Target, a four-helix bundle copper-binding protein from Bacillales: MSHEKYASVIEVLHECMEACNHCYTSCLQEDNVKEMAECIRLDRECADICAFFEQSLTRDTPYVQELAQLCAKACRDCGEECAKHDHDHCQKCAEACRKCADECEKLVS

Starting design, a 76-residue minibinder: SSMFSDTFKAIARPLGRFFGVSPEIVEAVLEKVADIDDDEFDDDFVEELEEEFGKDNPNFPSFARTLKQLAEIYAG

Modelled complex:
């Protein structure tokens, strides 16, 4: 089954999607929400791309190389932005994104 | 390895479904993408797509921006 082949990556993608969505909603509640605008945008984009890649992997996409590159880029961008902010949800999201980008990059030959 | 190759389109179609963009709109977007050069898929082009196709789907901006990111992995 396709998920057995990619089980560890699928787990990391799901965790990253969850962390980015939590960070997204948490950032919208901060008093400094205007300063969080780029973090909010990248959280949404990264979460969506992780969810799409997980779905694609479970459907045996032939485009693993391309989607892994896309997802790694989105995760690196999101993680780097979130790491700039002291909020706990941003720091946790940054760690999840770094882990996810590392795992996606392993799929790129 | 043209960024507007069969591969780009093959990823864009299920991506459109993921964001709830109708197949008709996805194909119209792909026709516009075919008319631009590699370096023209920028934020201005994304805004153009949003203005033309995005008024009825709140997820269309996400679709368009993800297509831009996909195009960027092909840019060399």
């Amino acid at each position: 089954m396709s998920h057995e082949k990619y089980a560890s990556v699928i787990e990391v993608l799901h965790e990253c999607m969850e962390a980015c969505n939590h960070c997204y909603t948490s950032c919208l509640q901060e008093d400094n929400v205007k300063e969080m605008a780029e973090c909010i945008r990248l959280d949404r984009e990264c979460a969506d791309i992780c969810a799409f890649f997980e779905q694609s992997l479970t459907r045996d996409t032939p485009y693993v190389q391309e989607l892994a590159q896309l997802c790694a880029k989105a995760c690196r961008d999101c993680g780097e932005e979130c790491a700039k902010h002291d909020h706990d949800h941003c720091q946790k999201c940054a760690e999840a994104c770094r882990k996810c980008a590392d795992e996606c990059e392993k799929l790129v030959s | 390895s043209s960024m507007f190759s069969d591969t780009f389109k093959a990823i864009a179609r299920p991506l459109g479904r993921f964001f709830g963009v109708s197949p008709e709109i996805v194909e119209a977007v792909l026709e516009k993408v075919a008319d631009i050069d590699d370096d023209e898929f920028d934020d201005d082009f994304v805004e153009e797509l949003e203005e033309e196709f995005g008024k009825d789907n709140p997820n269309f901006p996400s679709f368009a921006r993800t297509l831009k990111q996909l195009a960027e992995i092909y840019a060399g």

The site is a mostly helical face of the target, where Ile49, Phe52, Leu70 and the loop residue Tyr63 offer nonpolar surface among the charged Arg41, Arg44, Glu45, Asp48, Glu66 and Lys73. The binder meets it with helices 1 and 4. All structures and binding outcomes here come from computation, not experiment.

Each mutant is built on the baseline, the best design so far, and compared with it. From here on, target residues are labeled as such, and all others are the binder's.

The first mutant is p.Phe18Met + p.Glu72Gln. Phe18, in helix 1, lies against target Asp48, Ala51 and Phe52, and Glu72, in helix 4, forms a salt bridge with target Lys73. Predicted outcome: a large loss of affinity. The model cannot place this mutant reliably. Losing the ring, the charge pair or both may be responsible.

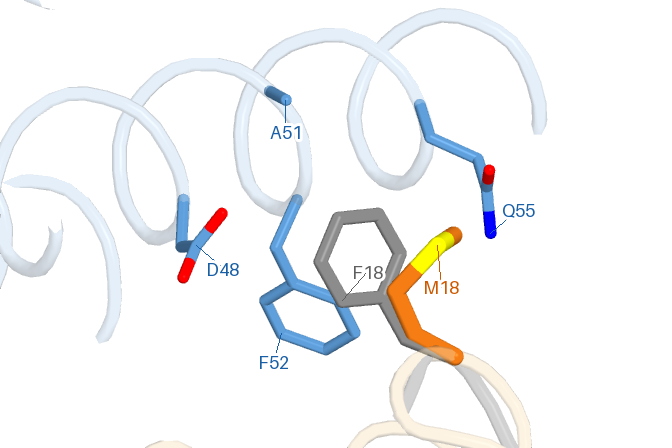
p.Phe18Met laid onto the baseline pose, with the old side chain gray, the new one orange, and target Asp48, Ala51, Phe52 and Gln55 blue. Each close-up shows one of several predicted models, with close polar atoms joined by dashes; only those that persist from model to model count as bonds in the text.

In p.Asp38Glu + p.Ser62Thr, loop residue Asp38 has no lasting target contact, while Ser62 in helix 4 hydrogen-bonds to target Arg44. Given these mutations, the model expects essentially unaltered binding, and the baseline stays. Glu38 remains off the interface, and Thr62 and Arg65 both rest against target Glu45. That packing may offset the missing hydrogen bond, or the bond may matter little.

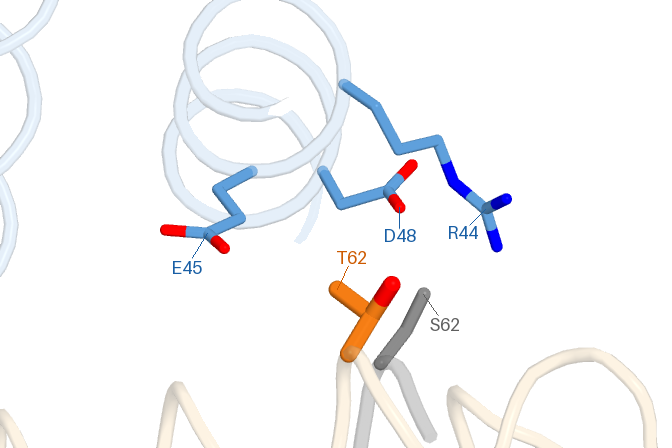
p.Ser62Thr beside target Arg44, Glu45 and Asp48.

Next is p.Phe19Ile + p.Glu72Arg + p.Ile73Met. Phe19 in helix 1 touches target Asp48. In helix 4, Glu72 pairs with target Lys73, and Ile73 meets target Gln69 and Leu70. Per the model, binding moves downward from the baseline. Ile19 keeps its contact, Met73 adds target Glu66, and Ser62 gains a hydrogen bond to target Asp48, but Arg72 finds no partner. The broken salt bridge or altered packing may outweigh the additions.

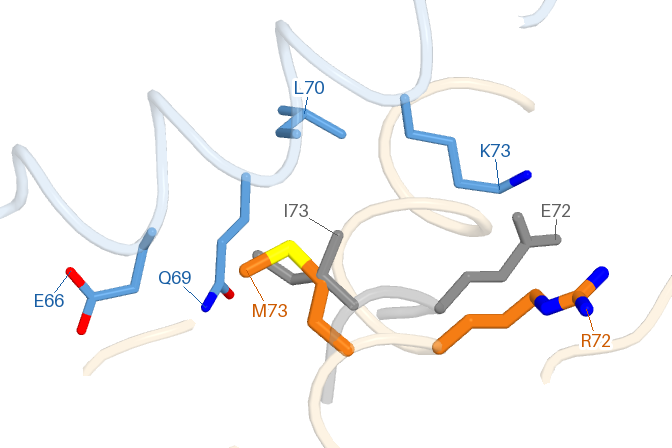
p.Glu72Arg + p.Ile73Met with target Glu66, Gln69, Leu70 and Lys73.

Both mutations in p.Ala10Met + p.Leu15Ile fall in helix 1, where Ala10 sits on target Tyr63 and Leu15 on target Phe52. In the modeled complex, this mutant binds less favorably than the baseline. Both positions keep their partners, and Glu72 gains packing against target Lys73, so the contacts do not explain the decline.

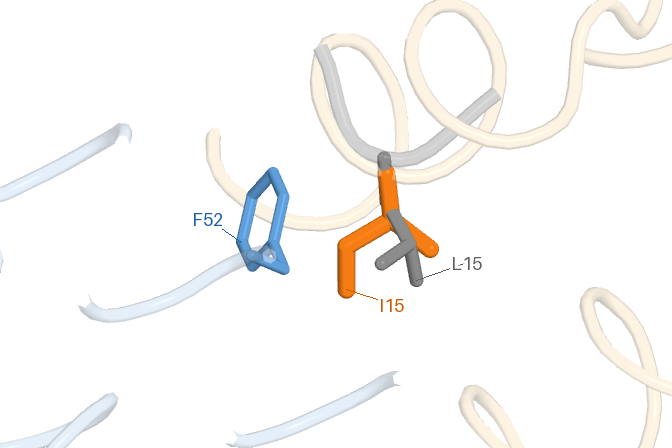
p.Leu15Ile next to target Phe52.

The mutant p.Thr7Lys + p.Gln69Leu changes both contact helices. Thr7 in helix 1 touches target Tyr63 and Glu66, and binder Gln69 in helix 4 hydrogen-bonds to target Glu45. It probably binds better, according to the model, and becomes the baseline. Lys7 stays against target Tyr63 and forms a salt bridge with target Glu66. Leu69 trades the hydrogen bond for packing against target Leu70, Lys73 and Ala74, while Glu72 loses its salt bridge. Either the new charge pair or the nonpolar fit could supply the gain.

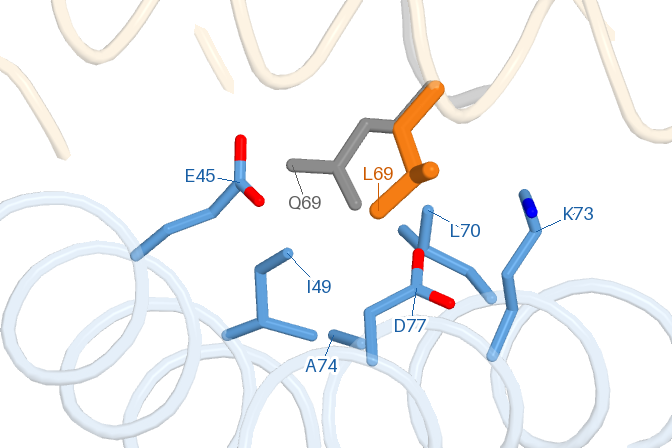
p.Gln69Leu among target Glu45, Ile49, Leu70, Lys73 and Ala74.

In p.Leu15Gln + p.Glu72Arg, the outgoing Leu15 contacts target Phe52, and Glu72 now only grazes target Lys73. Predicted outcome: a large loss of affinity. No dependable complex emerges. A polar amide plausibly suits the aromatic surface poorly, though an arginine near target Lys73 could also contribute.

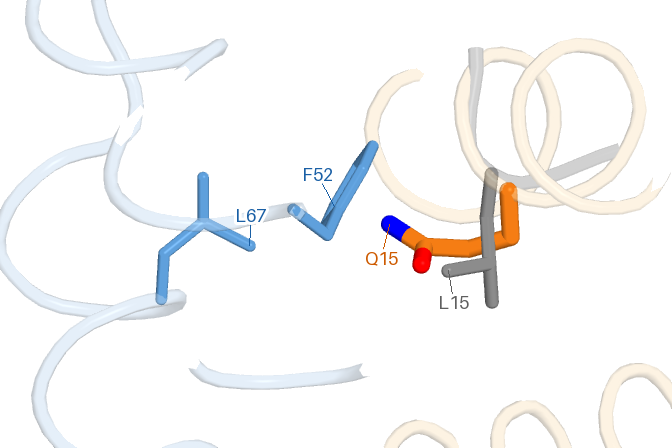
p.Leu15Gln laid onto the baseline pose, with target Phe52 and Leu67.

For p.Pro14Gln + p.Tyr74Met, the prior contacts are Pro14 in helix 1 with target Phe52, and Tyr74 in helix 4 with target Glu66. Given this pair, the model expects improved binding, and both mutations enter the baseline. Gln14 and Met74 keep the same partners, Ile73 gains contact with target Lys73, and Asn59 loses its hydrogen bond to target Arg44. Proline lacks the backbone hydrogen that helices use for bonding, so replacing it may steady helix 1, but its effect cannot be separated from that of Met74.

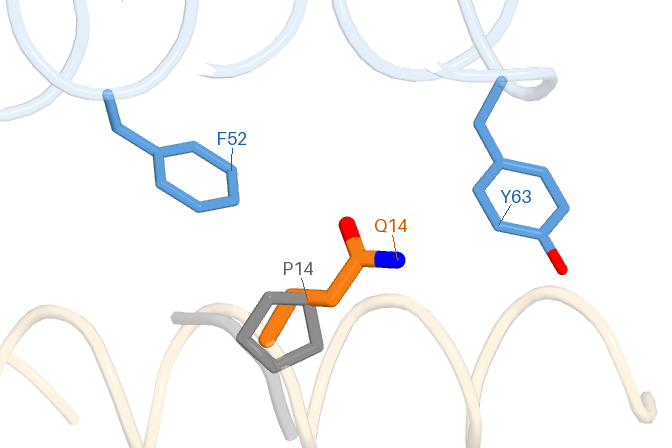
p.Pro14Gln with target Phe52 and Tyr63.

The pair p.Phe19Tyr + p.Glu72Asp alters the ring resting on target Asp48 and the acid brushing target Lys73. Per the model, binding moves neither up nor down to any real extent, and neither mutation is kept. Tyr19 holds the same contact, while the shorter Asp72 makes no stable one. The added hydroxyl appears tolerated, and position 72 seems to contribute little to this baseline.

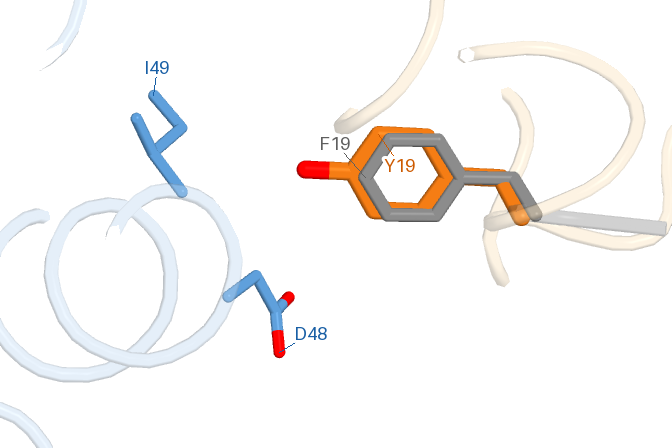
p.Phe19Tyr beside target Asp48 and Ile49.

In p.Phe8Tyr + p.Asp35Glu + p.Ile73Val, neither Phe8 in helix 1 nor Asp35 in helix 2 consistently touches the target, while Ile73 meets target Gln69 and Lys73. In the modeled complex, the mutant binds more favorably than the baseline and replaces it. Tyr8 and Glu35 stay out of contact. Val73 keeps both partners and adds target Leu70, which binder Leu70 now also reaches. The smaller valine may let helix 4 settle closer, although indirect effects of the other two mutations remain possible.

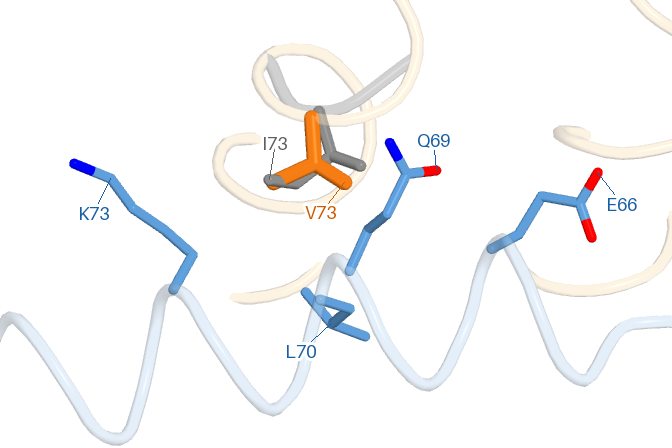
p.Ile73Val among target Glu66, Gln69, Leu70 and Lys73.

Next, p.Leu15Glu + p.Glu72Arg replaces the leucine on target Phe52 and the glutamate at the fringe of target Lys73. The prediction is that it probably binds far worse, and the model settles on no convincing arrangement. Burying a carboxylate against a ring is costly, which fits a need for nonpolar character at position 15. However, Arg72 accompanies both Gln15 and Glu15, so its share is unknown.

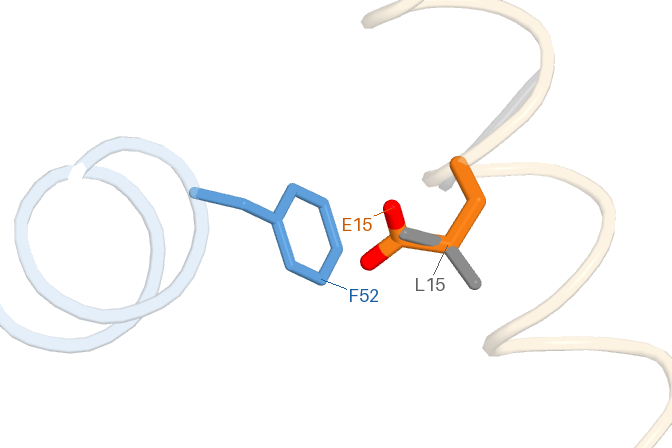
p.Leu15Glu laid onto the baseline pose, beside target Phe52.

In p.Phe18Ser + p.Val73Ile, Phe18 starts out spanning target Asp48, Ala51, Phe52 and Gln55, and Val73 touches target Gln69, Leu70 and Lys73. Predicted outcome: loss of affinity. Ser18 reaches only target Phe52. Ile73 keeps the valine's partners, but binder Leu70 parts from target Leu70. Serine is probably too small to cover the ring's patch, and isoleucine may again hold helix 4 farther out.

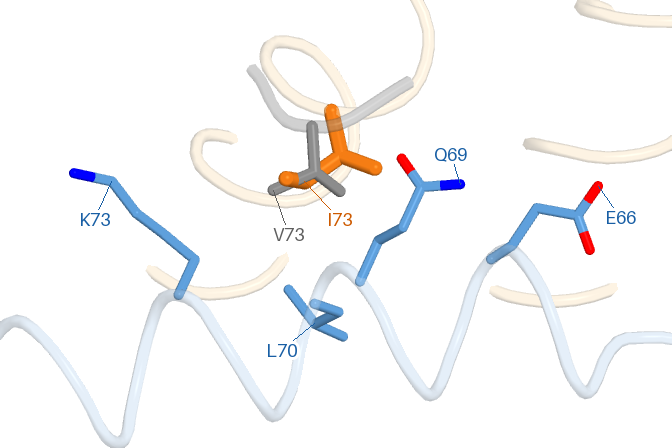
p.Val73Ile with target Glu66, Gln69, Leu70 and Lys73.

The mutant p.Phe18Met + p.Leu69Val + p.Leu70Met changes that same ring and two helix 4 leucines. Leu69 contacts target Leu70, Lys73 and Ala74, and binder Leu70 contacts target Leu70. Given these mutations, the model expects greatly diminished binding. Met18 misses target Ala51 and Gln55, and Val69 misses target Ala74. Met70 scarcely reaches target Leu70, and Val73 loses it. All three replacements are hydrophobic, which suggests that shape and reach matter as well.

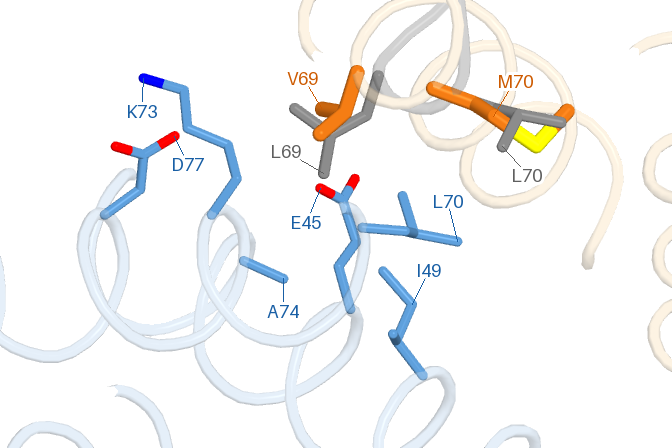
p.Leu69Val + p.Leu70Met near target Ile49, Leu70, Lys73 and Ala74.

In p.Phe18Met + p.Arg65Asn, the ring over target Asp48, Ala51, Phe52 and Gln55 changes along with Arg65, a helix 4 residue pressed against the like-charged target Arg41. Per the model, binding moves downward. Met18 retains only target Asp48 and Phe52, and Asn65 skims target Arg41 and Glu45. Any relief from charge repulsion apparently fails to repay the lost packing.

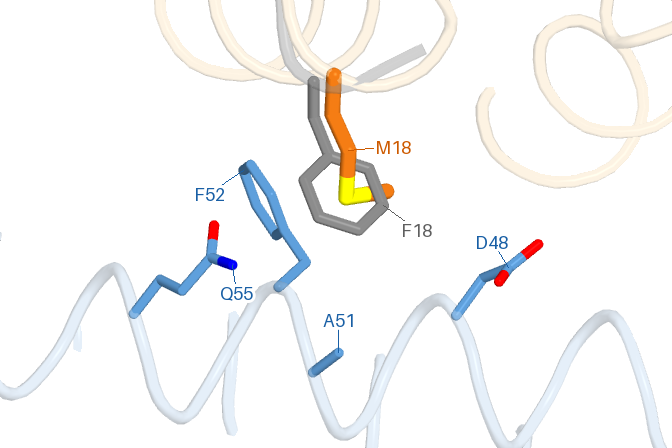
p.Phe18Met against target Asp48, Ala51, Phe52 and Gln55.

For p.Gln14Met + p.Glu72Gln, the baseline has Gln14 on target Phe52 and Glu72 in marginal contact with target Lys73. In the modeled complex, the mutant binds about as favorably as the baseline, which is retained. Met14 adds target Tyr63 with no evident benefit, and Gln72 stays marginal. Since both glutamine and methionine serve at position 14, side-chain polarity there seems unimportant.

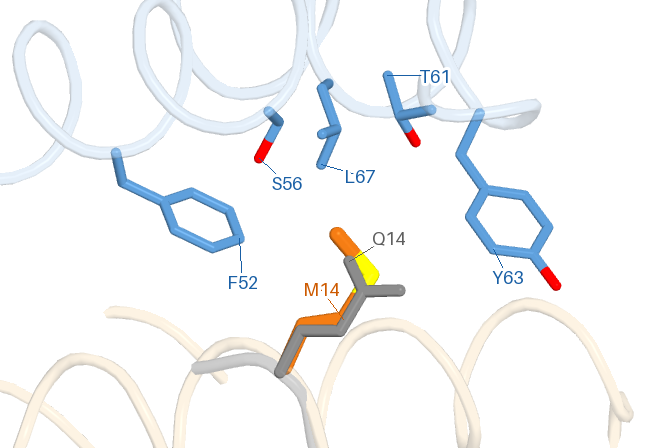
p.Gln14Met near target Phe52, Tyr63 and Leu67.

Both mutations in p.Thr66Arg + p.Leu69Met lie in helix 4. Thr66 touches target Ile49 and Leu70, and Leu69 touches target Leu70, Lys73 and Ala74. This mutant probably binds far worse, by the model's estimate. Arg66 keeps target Ile49 and forms a salt bridge with target Glu45 but leaves target Leu70, while Met69 keeps the leucine's partners. A bulky charged group may fit poorly beside this nonpolar patch, though the contacts do not account for so large a drop.

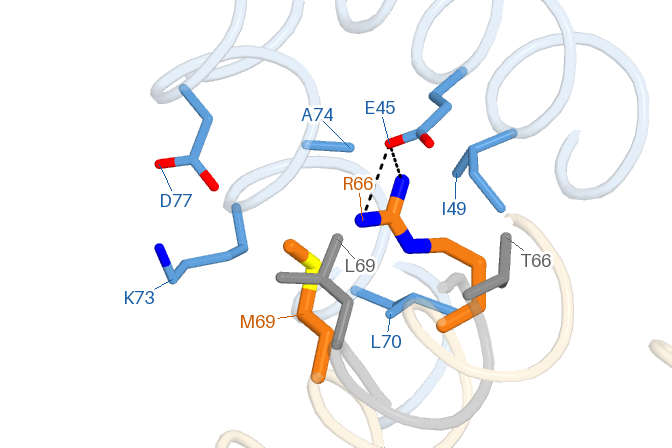
p.Thr66Arg + p.Leu69Met with target Glu45, Ile49, Leu70, Lys73 and Ala74.

In p.Ile11Lys + p.Ser62Thr, Ile11 of helix 1 begins nestled against target Tyr63, Glu66 and Leu67, and Ser62 only just reaches target Asp48. Predicted outcome: a large loss of affinity. The binder's placement becomes uncertain. Thr62 appears in an earlier neutral mutant, so suspicion falls on Lys11, whose charge would enter a largely nonpolar niche.

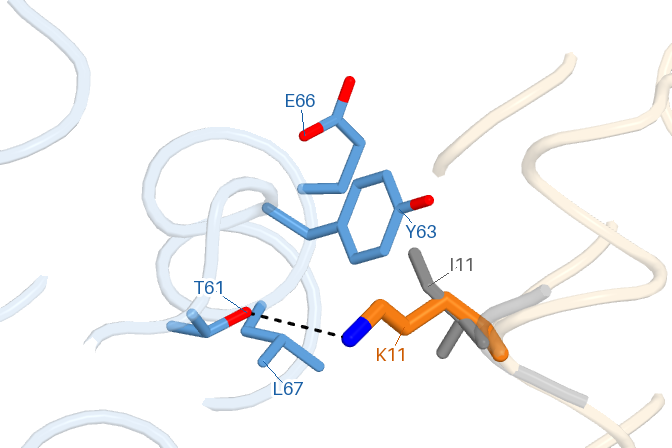
p.Ile11Lys among target Tyr63, Glu66 and Leu67.

Next is p.Leu15Val + p.Phe18Met + p.Asn59Trp. Leu15 and Phe18 share target Phe52, with Phe18 also covering target Asp48, Ala51 and Gln55. Asn59, in helix 4, again hydrogen-bonds to target Arg44 in this baseline. Given these changes, the model expects sharply diminished binding. Val15 still touches target Phe52, Met18 gives up target Ala51 and Gln55, and Trp59 leans on target Arg44 without the hydrogen bond. Thinner helix 1 packing and the lost bond may add up.

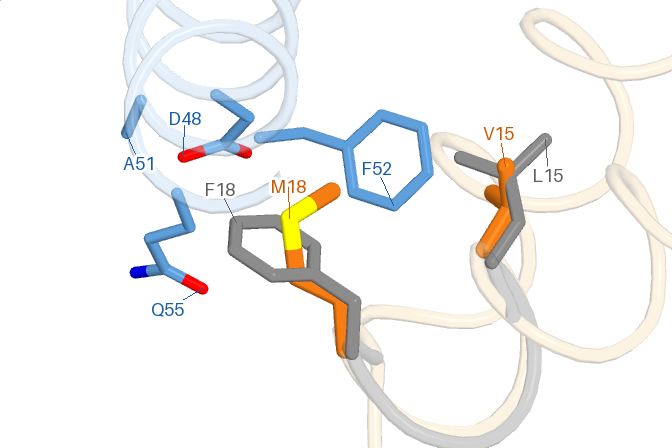
p.Leu15Val + p.Phe18Met with target Asp48, Ala51, Phe52 and Gln55.

The pair p.Ile11Asp + p.Phe19His replaces the isoleucine on target Tyr63, Glu66 and Leu67 and the ring on target Asp48. Per the model, binding moves steeply downward, and no trustworthy bound structure results. Asp11 would remove nonpolar packing and bring a negative charge near target Glu66. That is a plausible cause, although the more polar His19 may share in it.

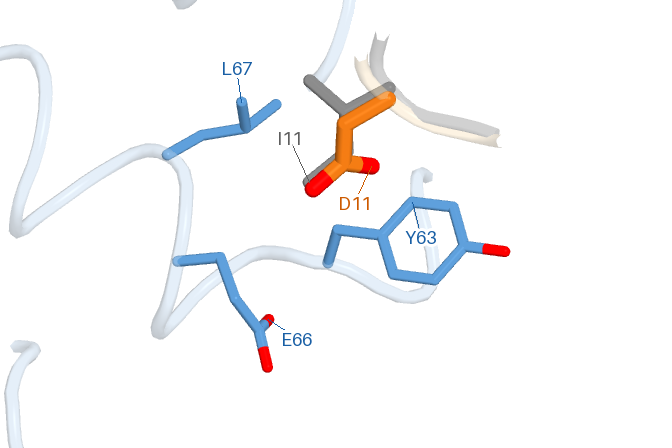
p.Ile11Asp laid onto the baseline pose, with target Tyr63, Glu66 and Leu67.

In p.Leu15Ile + p.Phe18His + p.Met74Asn, two residues lying on target Phe52 change together with Met74, which touches target Glu66. In the modeled complex, the mutant binds much less favorably than the baseline. Ile15 keeps its partner, His18 contacts target Ala51 and Phe52 and hydrogen-bonds to the backbone of target Asp48, and Asn74 disengages. Tyr8 now meets target Glu66, and Glu72 regains its salt bridge with target Lys73. However, Ile11 loses target Leu67, and Thr66 and Leu69 lose target Leu70. The new polar interactions appear to be a poor trade for hydrophobic packing.

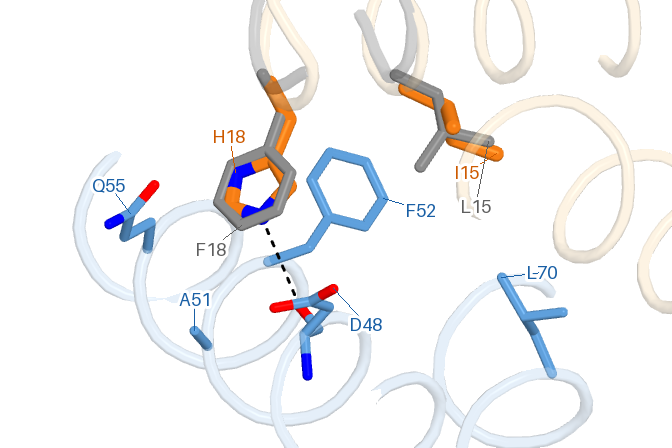
p.Leu15Ile + p.Phe18His with target Asp48, Ala51, Phe52, Gln55 and Leu70.

The best design overall is the baseline established by p.Phe8Tyr + p.Asp35Glu + p.Ile73Val, which also carries p.Thr7Lys + p.Gln69Leu and p.Pro14Gln + p.Tyr74Met. It is predicted to bind far better than the starting design, and its interface is modeled with confidence.

Final design: SSMFSDKYKAIARQLGRFFGVSPEIVEAVLEKVAEIDDDEFDDDFVEELEEEFGKDNPNFPSFARTLKLLAEVMAG

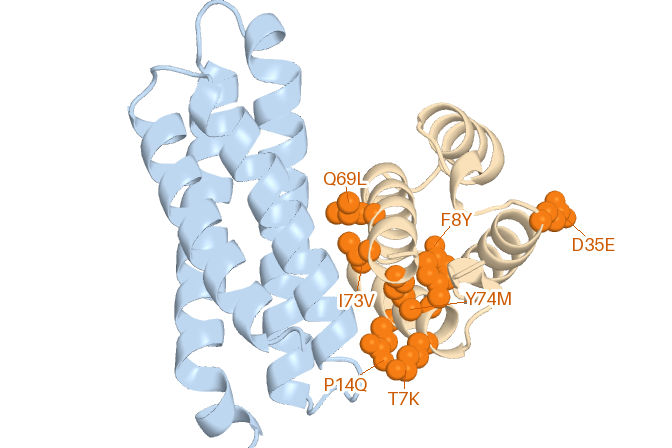
The final complex, with the target pale blue, the binder pale orange, and side chains that differ from the start as orange spheres.

The predictions favor a binder that covers the target's nonpolar surface with closely fitting side chains. On helix 1, that means a hydrophobic Ile11 against target Tyr63 and Leu67, Leu15 against target Phe52, and the aromatic Phe18 across target Asp48, Ala51, Phe52 and Gln55. Every mutant altering one of these three is predicted to bind worse, although each also carries other mutations. Position 19 appears to accept phenylalanine or tyrosine, and position 14 glutamine or methionine in place of proline. Lys7 supplies a positive partner for target Glu66.

On helix 4, the favored arrangement gathers a compact Thr66, leucines at 69 and 70, and a small Val73 around target Leu70, with Met74 against target Glu66. The gains all come from combined mutations, so the support is for these residues as a set. Position 72 tolerates aspartate or glutamine in the later baselines, whereas arginine there appears only in mutants predicted to lose affinity.

The predictions disfavor charge at position 11, polar or beta-branched residues at 15, any tested substitute for Phe18, and combinations that loosen the packing on target Leu70. In these models, an extra salt bridge or hydrogen bond does not rescue a mutant that gives up that packing.